User: The target is a hemerythrin family protein from Geobacteraceae, and the sequence may be one domain of it: MVVWKDEYLIGVEQVDRQHRELFDRFHRLMDALTGGTARHELQETIVFLESYAEEHFCEEETLLRECHYPDADSHRTAHETFRQQLCGFRESLAEQGATNLLVIETVRALFQWLVDHVCGMDRAFVSYLQQRVK
The starting binder is a 74-residue minibinder: MEFDVDGMSDDDFEELLEIVRELKKADRKDKLKLVDKLFKLLEKLIDENDLVGIQKVIAVLRKVMFDVLDELAE

Folding the sequences together gives this model.
């Protein structure tokens, strides 16, 4: 049985903060689309997503490993897939600049990531921890 | 009868109205499929430089995201 520790609370709170920042950035990019300035915001958004991925994936994978979470491999696979998407977006930005197509692909990837990973996989992990600590 | 969604009528706007009607009936799985349609419509509207259409699709996408996230939080 995994013993609940205060370190787990701190790690979960930081993950929640990272998710909130991601959510706010998604809405900022959506606002920029409606205002016609999304191409200007795209580089900052990709830089933000890369920083988020490095911090979030490292912290989450450590928690998953320490808790012996059965679906840790699925999380790592999702993390690697998202890293590859971001790498592609950065390469496209460097080669072609901030195009409307790249803006749409970035918004779509972020939407999908928020739904599938943040609210799907990460909430499943939190539920697993809560069942173990009762 | 007429929709109260600003009264504008063209093929792109009719497509959006159909998606909105389907969203009102959709469960979460079907909402996500409709999201794919919304992103395809958004790409088309950007290619057409239809700023009003872009605003309308973005508003729908934002609402769908909140609806899906609320369902998952239950």
């Amino acid at each position: 049985m995994v013993v609940w520790k205060d370190e787990y609370l701190i790690g979960v709170e930081q993950v929640d903060r990272q998710h909130r920042e991601l959510f706010d950035r998604f809405h900022r990019l959506m606002d920029a689309l409606t205002g016609g300035t999304a191409r200007h915001e795209l580089q900052e958004t990709i830089v933000f997503l890369e920083s988020y991925a490095e911090e979030h994936f490292c912290e989450e994978e450590t928690l998953l490993r320490e808790c012996h979470y059965p679906d840790a491999d699925s999380h790592r696979t999702a993390h690697e897939t998202f890293r590859q998407q971001l790498c592609g977006f950065r390469e496209s930005l460097a080669e072609q600049g901030a195009t409307n197509l790249l803006v749409i692909e970035t918004v779509r990837a972020l939407f999908q990531w928020l739904v599938d990973h943040v609210c799907g996989m990460d909430r499943a992990f939190v539920s697993y921890l809560q069942q173990r600590v009762k | 009868m007429e929709f109260d969604v600003d009264g504008m009528s063209d093929d792109d706007f009719e497509e959006l109205l159909e998606i909105v009607r389907e969203l009102k009936k959709a469960d979460r799985k079907d909402k996500l499929k409709l999201v794919d349609k919304l992103f395809k419509l958004l790409e088309k509207l950007i290619d057409e430089n239809d700023l009003v259409g872009i605003q309308k699709v973005i508003a729908v996408l934002r609402k769908v995201m909140f609806d899906v996230l609320d369902e998952l939080a239950e």
Structures and binding changes alike are computed here, not measured. My supervisor wants the first mutation checked: Ile46Leu, in the binder's middle helix. Ile46 packs against the target's Asn100 and Ile104. Is the Leu46 version a better binder than the parent, the starting design?

Model: Yes, it's predicted to be the better binder, by a plain margin, so Leu46 is carried forward. Leu46 keeps both contacts, adds the target's Leu33, and its backbone hydrogen-bonds to Asn100. Phe66 loses its contacts with the target's Phe23 and His27, so the gain isn't free. The likely reason is that leucine, equally greasy but differently branched, reaches more of this patch.

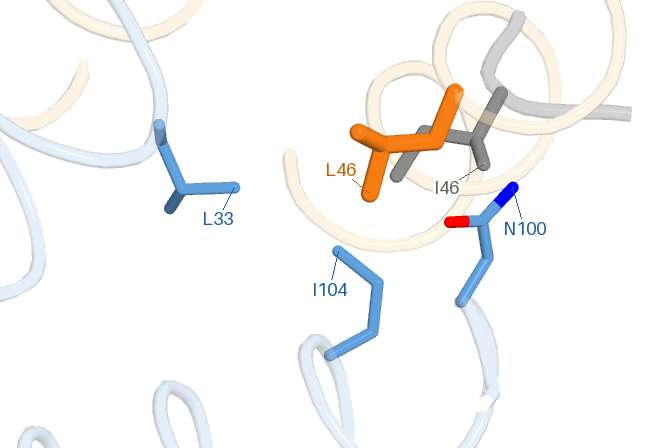
Close-up of Ile46Leu, with the old side chain in gray, the new one in orange and the target's Leu33, Asn100 and Ile104 in blue. Each close-up shows one of several predicted models, with close polar atoms joined by dashes; only those that persist from model to model count as bonds in the text.

User: Next is Leu69Phe, in the binder's last helix. In the parent, Leu69 sits against the target's Tyr8, Phe23 and Cys119. Gain, loss or neutral for binding?

Model: Neutral, as predicted, so the parent keeps Leu69. Phe69 still packs on Phe23 and Cys119, and swaps Tyr8 for Leu114. Both side chains are greasy, which probably explains why the exchange changes so little.

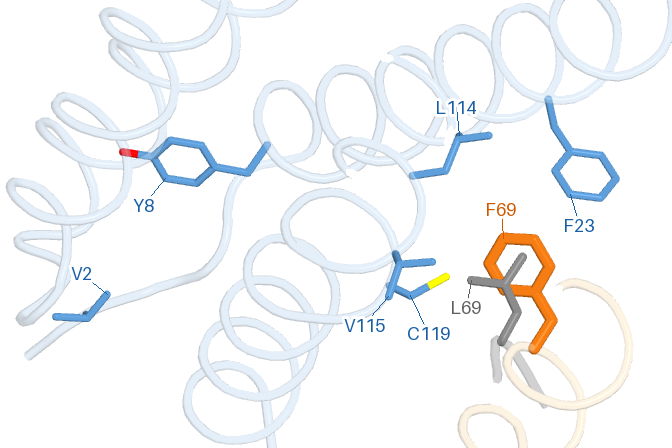
Close-up of Leu69Phe beside the target's Val2, Tyr8, Phe23, Leu114, Val115 and Cys119.

User: Now Ala73Gln, near the end of the last helix. Ala73 rests on the target's Glu7, and its backbone hydrogen-bonds to Arg123. Would ordering this give me a better binder than I have now?

Model: Yes, a better binder is predicted, again plainly, and Gln73 joins the parent. Its side chain hydrogen-bonds to Tyr8 and to the backbone of Val3, and also packs on Lys5 and Tyr8. The modelled pose shifts too: Glu43 now forms a salt bridge with the target's Arg108, while Phe39 lets go of Phe111. A plausible reason is that glutamine offers polar groups that alanine lacks, though the shift may contribute.

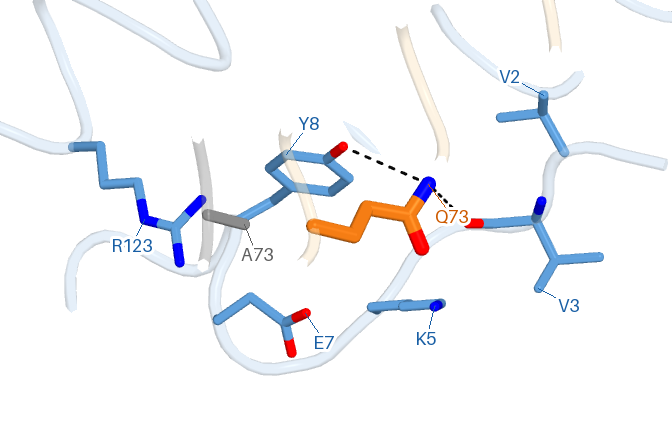
Close-up of Ala73Gln with the target's Val2, Val3, Lys5, Glu7, Tyr8 and Arg123.

User: What's the likely effect of Phe66Tyr? Phe66 is in the last helix, packed among the target's Val2, Phe26, His27 and Met30.

Model: Likely a loss in binding, a plain one, so Phe66 stays. The model shows Tyr66 with no steady contact on the target. Some neighbors adjust, with Phe39 regaining Phe111 and Ile58 touching Met30 and Thr34, but that doesn't make up for it. Tyrosine is phenylalanine plus a hydroxyl, and that polar group probably fits poorly in such a greasy site.

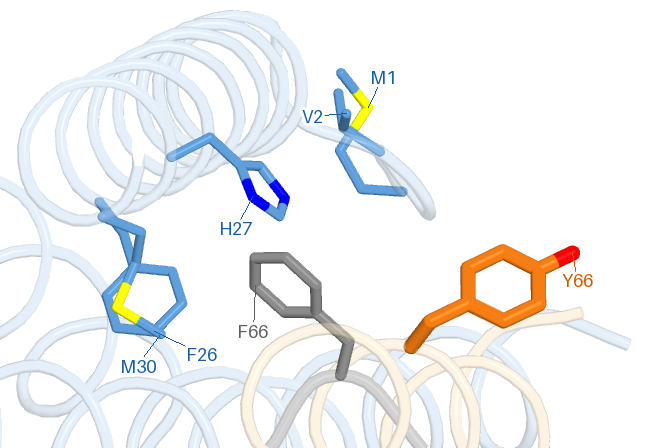
Close-up of Phe66Tyr near the target's Met1, Val2, Phe26, His27 and Met30.

User: This round has three mutations at once: Asp36His and Leu42Met in the middle helix, and Ile58Ala in the last. Asp36 forms a salt bridge with the target's Arg108, Leu42 packs on Ile104, and Ile58 packs on Leu33. Does the triple mutant bind better than the parent?

Model: Yes, it's the better binder by prediction, plainly so, and all three mutations are carried forward. His36 has no steady target contact. Met42 touches Leu33 as well as Ile104, and Ala58 touches Thr34 as well as Leu33. Gln55 now packs on Thr34 and Gly36, and its side chain hydrogen-bonds to the backbone of Thr34. The smaller Ala58 may let the helix sit closer there, but the three came together, so none can be given the credit.

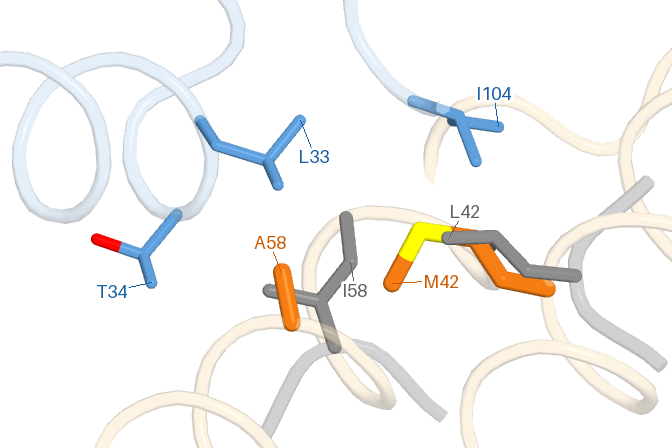
Close-up of Ile58Ala and Leu42Met with the target's Leu33, Thr34 and Ile104.

User: Next, Glu43Met in the middle helix. Glu43 holds a salt bridge with the target's Arg108. How would you label this one: gain, loss or neutral?

Model: Loss, and a large one in the predictions, so Glu43 stays. The modelling doesn't settle on a reliable way for this variant to sit, so there are no new contacts to interpret. The likely reason is charge: methionine can't pair with Arg108, and Asp36, which used to, is already gone.

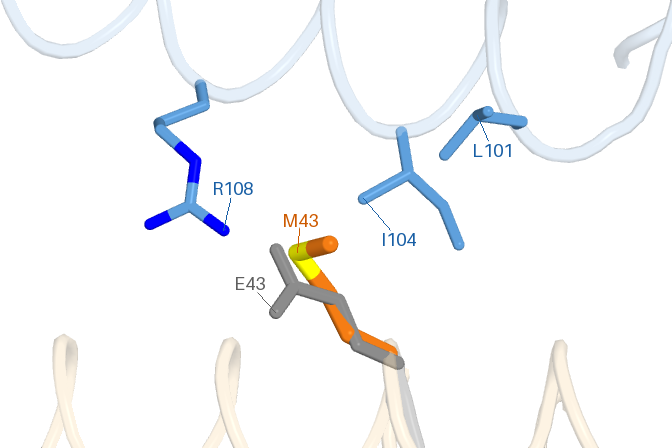
Close-up of Glu43Met, the variant laid onto the parent's pose, with the target's Leu101, Ile104 and Arg108.

User: Would ordering Leu69Ser give me a better binder? In the current parent, Leu69 packs on the target's Phe23, Phe26, Phe111, Leu114 and Val115.

Model: No, a much worse binder is predicted, and Leu69 is kept. Ser69 touches only Phe23. The pose shifts, and contacts elsewhere go with it: Phe39 on Ile104, Met42 on Leu33 and Phe66 on Phe26. Serine is small and polar, so it probably can't fill the space leucine occupies among those greasy residues.

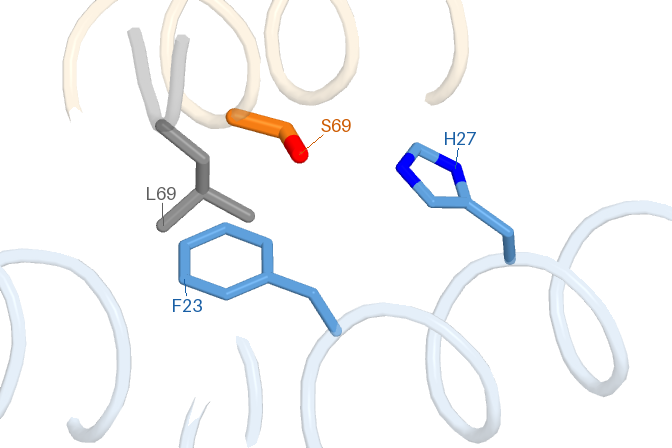
Close-up of Leu69Ser, the old binder laid onto the new pose, with the target's Phe23 and His27.

User: What's the likely effect of Leu46Arg? Leu46 now packs on the target's Asn100 and Leu101.

Model: Likely a large loss in binding, so the parent stands. Arg46 finds no steady contact on the target. A long, charged side chain is probably a poor replacement for a greasy one beside Leu101.

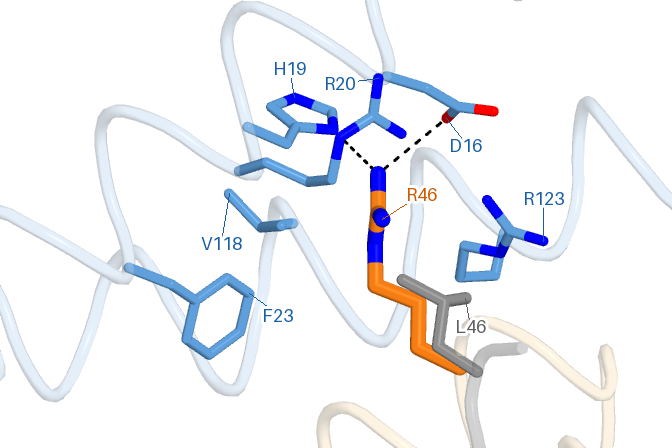
Close-up of Leu46Arg, the old binder laid onto the new pose, with the target's Asp16, His19, Arg20, Phe23, Val118 and Arg123.

User: Ala59Lys, in the last helix. Ala59 only grazes the target's Thr34. Is the Lys59 version better than the parent?

Model: No, they're predicted to be on par, and Ala59 stays. Lys59 does pack on Thr34 more fully, but that is its only target contact. One extra touch on a single residue is probably too little to matter.

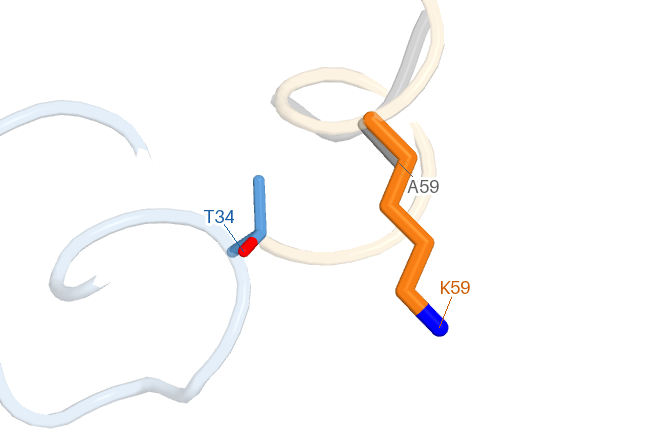
Close-up of Ala59Lys beside the target's Thr34.

User: Four mutations this time: Leu32Gln, Glu43Asp and Leu46Ala in the middle helix, and Arg62His in the last. Leu32 packs on the target's Phe111, Glu43 pairs with Arg108, and Leu46 packs on Asn100 and Leu101. Arg62 packs on Met30 and Thr34 and forms a salt bridge with Asp31. Gain, loss or neutral?

Model: Neutral by prediction, and none of the four is carried forward. Asp43 keeps the salt bridge with Arg108. Gln32 merely brushes Val115, Ala46 keeps Leu101 but not Asn100, and His62 trades the salt bridge for a hydrogen bond to His27. Ile54 picks up Leu33 and Asn100. Gains and losses may be cancelling out, but the set doesn't show which mutation does what.

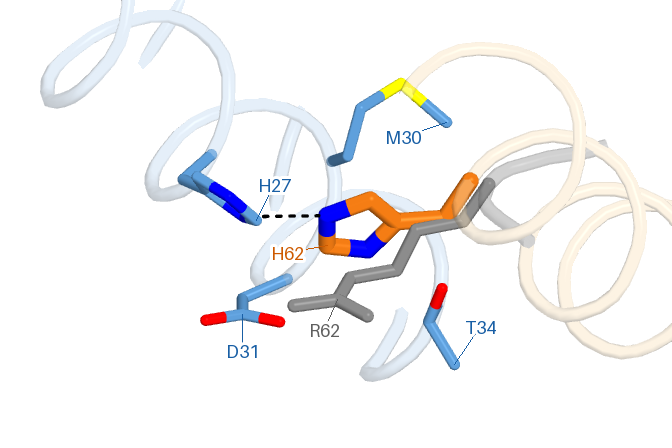
Close-up of Arg62His with the target's His27, Met30, Asp31 and Thr34.

User: Another four: Leu46Ala in the middle helix, Leu51Glu and Ala59Arg in the last helix, and Glu74Gln at the chain's end. Leu46 packs on the target's Asn100 and Leu101, Leu51 and Ala59 barely reach Asn100 and Thr34, and Glu74's backbone hydrogen-bonds to Arg123. Would this be a better order than what I have?

Model: Yes, a better binder is predicted, by a plain margin, and all four enter the parent. Glu51 forms a salt bridge with the target's Arg39 and a hydrogen bond to Asn100. Arg59 packs on Thr34, Ala46 keeps Leu101, and Gln74 has only a faint contact with Arg123. The new pairing of opposite charges at Glu51 is the most visible change, but nothing here isolates it from the other three.

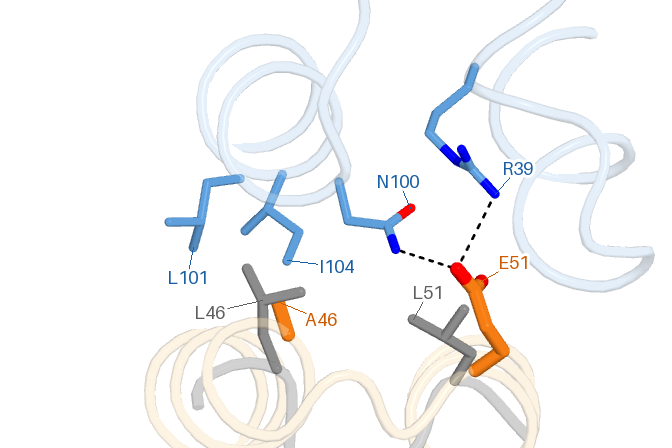
Close-up of Leu46Ala and Leu51Glu with the target's Arg39, Asn100, Leu101 and Ile104.

User: What about Phe39Tyr and Glu43Val in the middle helix, with Val68Ser and Leu69Tyr in the last? Phe39 packs on the target's Ile104, Val107 and Arg108. Glu43 packs on Leu101 and pairs with Arg108. Val68 packs on Phe111, and Leu69 on Phe23, Phe26, Phe111, Leu114 and Val115. What's the likely effect?

Model: Likely a large loss in binding, so all four are dropped. Tyr39 keeps only Arg108, Val43 keeps only Leu101, and Ser68 and Tyr69 have no steady target contact. The pose shifts, and Leu72 loses its hold on Val115, Cys119 and Arg123. The set removes an acid and adds polar groups to greasy positions, which probably hurts, though the blame can't be divided.

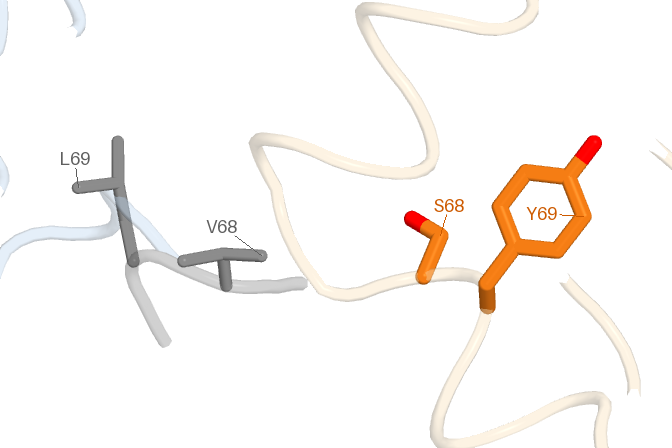
Close-up of Leu69Tyr and Val68Ser, the old binder laid onto the new pose, with no target residue close enough to be drawn.

User: Gln55Lys, in the last helix. Gln55 packs on the target's Thr34 and Gly36. Does lysine improve on the parent?

Model: No, the two are expected to be on par, so Gln55 stays. Lys55 keeps both contacts and adds Gly35. None of these residues carries a charge on its side chain, so lysine's charge probably has little to pair with here.

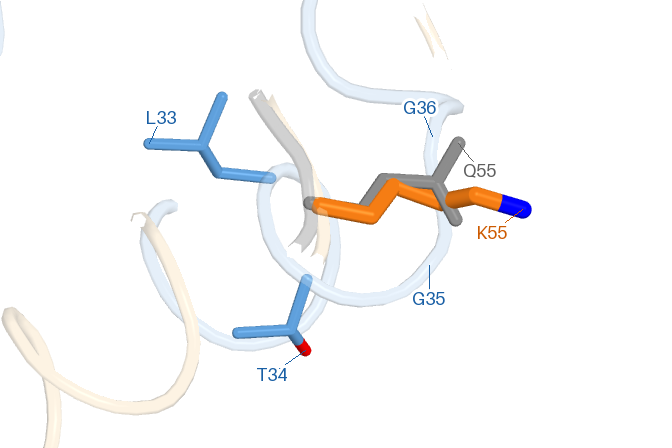
Close-up of Gln55Lys with the target's Leu33, Thr34, Gly35 and Gly36.

User: And Gln55Arg, at the same spot, starting from the same Thr34 and Gly36 contacts? Gain, loss or neutral?

Model: Neutral again in the predictions, and Gln55 remains. Arg55 packs on Thr34, Gly35 and Gly36, just as lysine does, and Ala46 also gains Asn100. The same reasoning probably applies: a positive charge has no clear partner here.

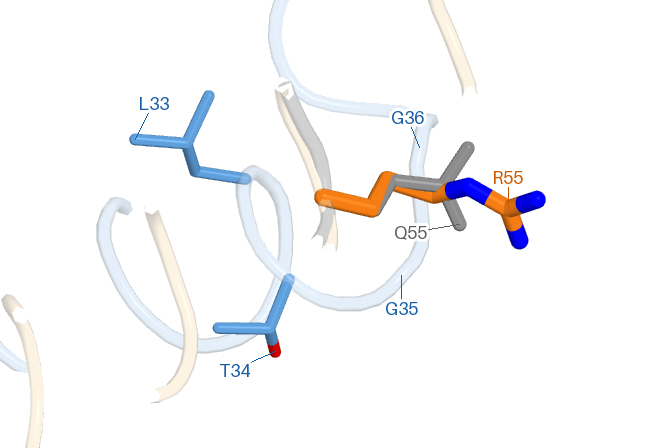
Close-up of Gln55Arg with the target's Leu33, Thr34, Gly35 and Gly36.

User: Now Phe39Gln and Ala46Ser in the middle helix, with Arg59Ala and Arg62Leu in the last. Phe39 packs on the target's Ile104, Val107 and Arg108, Ala46 on Leu101, and Arg59 on Thr34. Arg62 packs on Met30 and Thr34 and pairs with Asp31. Would ordering this set help me?

Model: No, a far worse binder is predicted, and the parent is unchanged. The modelling gives no dependable placement for this variant, so its contacts can't be read. The set swaps a greasy ring for a polar chain at 39 and removes the charge facing Asp31. Either could plausibly contribute, but the round can't separate them.

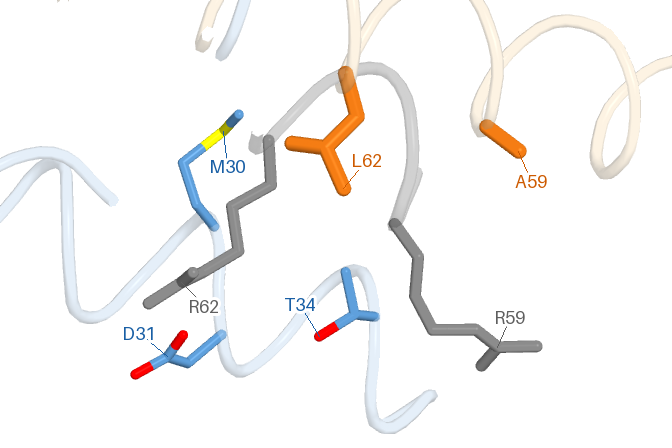
Close-up of Arg62Leu and Arg59Ala with the target's Met30, Asp31 and Thr34.

User: What's the likely effect of Ala46Gly in the middle helix together with Ile54Val and Leu72Phe in the last? Ala46 packs on the target's Leu101 and Ile54 on Asn100. Leu72 packs on Val115 and Cys119, and its backbone hydrogen-bonds to Arg123.

Model: Likely a loss in binding, a plain one, so the parent is kept. Phe72 holds every contact Leu72 had. Gly46 only grazes Asn100, and Val54 only grazes Leu33. Trimming those two side chains probably costs some packing, but the three weren't tried apart.

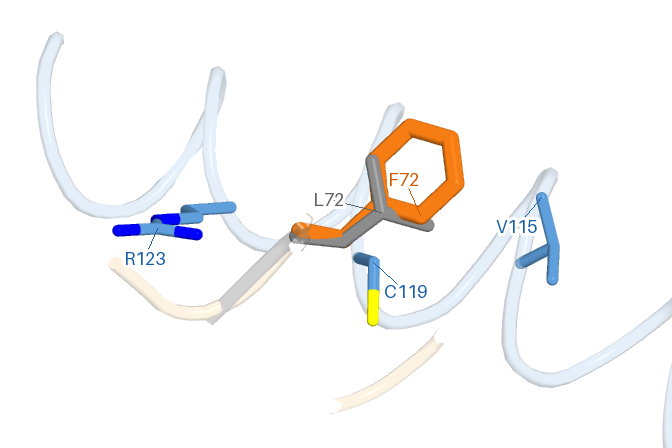
Close-up of Leu72Phe with the target's Val115, Cys119 and Arg123.

User: Four in the last helix: Arg59Gln, Met65Leu, Phe66Met and Gln73Val. Arg59 packs on the target's Thr34, Met65 on Phe26, Met30 and Phe111, and Phe66 on Phe26, His27 and Met30. Gln73 packs on Phe23, and its backbone hydrogen-bonds to Arg123. Is this version better than the parent?

Model: No, it's predicted to be plainly poorer, and none of the four is adopted. All four new residues keep the contacts of the ones they replace. Leu61 even gains Met30, while Leu72's backbone loses its hydrogen bond to Arg123. The contacts don't really explain the drop.

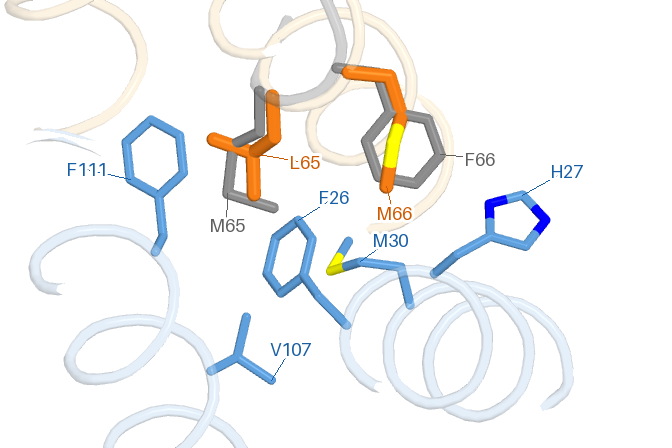
Close-up of Met65Leu and Phe66Met with the target's Phe26, His27, Met30, Val107 and Phe111.

User: So which design comes out best overall?

Model: The one that gained Ala46, Glu51, Arg59 and Gln74 together, on top of His36, Met42, Ala58 and Gln73. It's predicted to bind far better than the starting design, with a confidently modelled interface. Whether it really binds is unknown.
Best design: MEFDVDGMSDDDFEELLEIVRELKKADRKDKLKLVHKLFKLMEKLADENDEVGIQKVARVLRKVMFDVLDELQQ

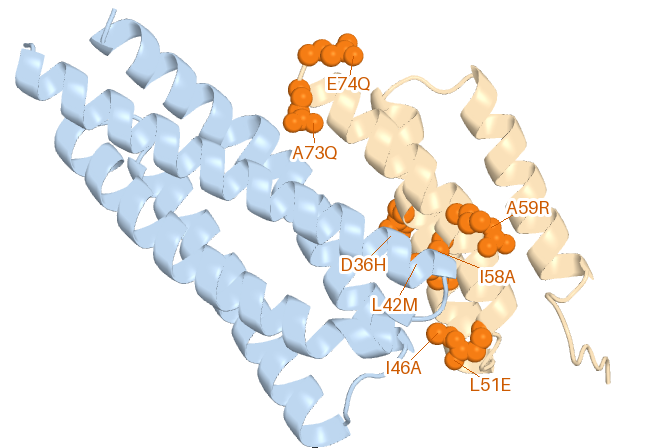
The whole final complex, with the target in pale blue, the binder in pale orange, and the side chains that differ from the start as orange spheres.

User: What does this target want from a binder, then?

Model: The predictions favor a greasy core flanked by well-placed charges. At 69, keep a greasy side chain among the target's Phe23, Phe26, Phe111, Leu114 and Val115: leucine and phenylalanine come out level, while serine alone is costly. At 66, phenylalanine is favored, since tyrosine alone loses, and methionine appears only in a losing set. Phe39, Met42, Met65 and Leu72 extend this greasy surface, though no mutation there was tested alone in these rounds.

At 43, keep an acid for the target's Arg108. Methionine alone is a large loss, valine sits in a losing set, and aspartate sits in a neutral one. Glu51 facing Arg39 looks helpful, and so does Arg62 facing Asp31, but both rest on grouped mutations, and His62 was tolerated in a neutral set.

At 46, leucine or alanine is compatible with good predictions, and arginine should be avoided. Glycine and serine there remain unresolved. At 73, glutamine is favored over alanine. Positions 55 and 59, around Thr34, are more forgiving: lysine at either, or arginine at 55, changes little, so they're unlikely places to find a large gain.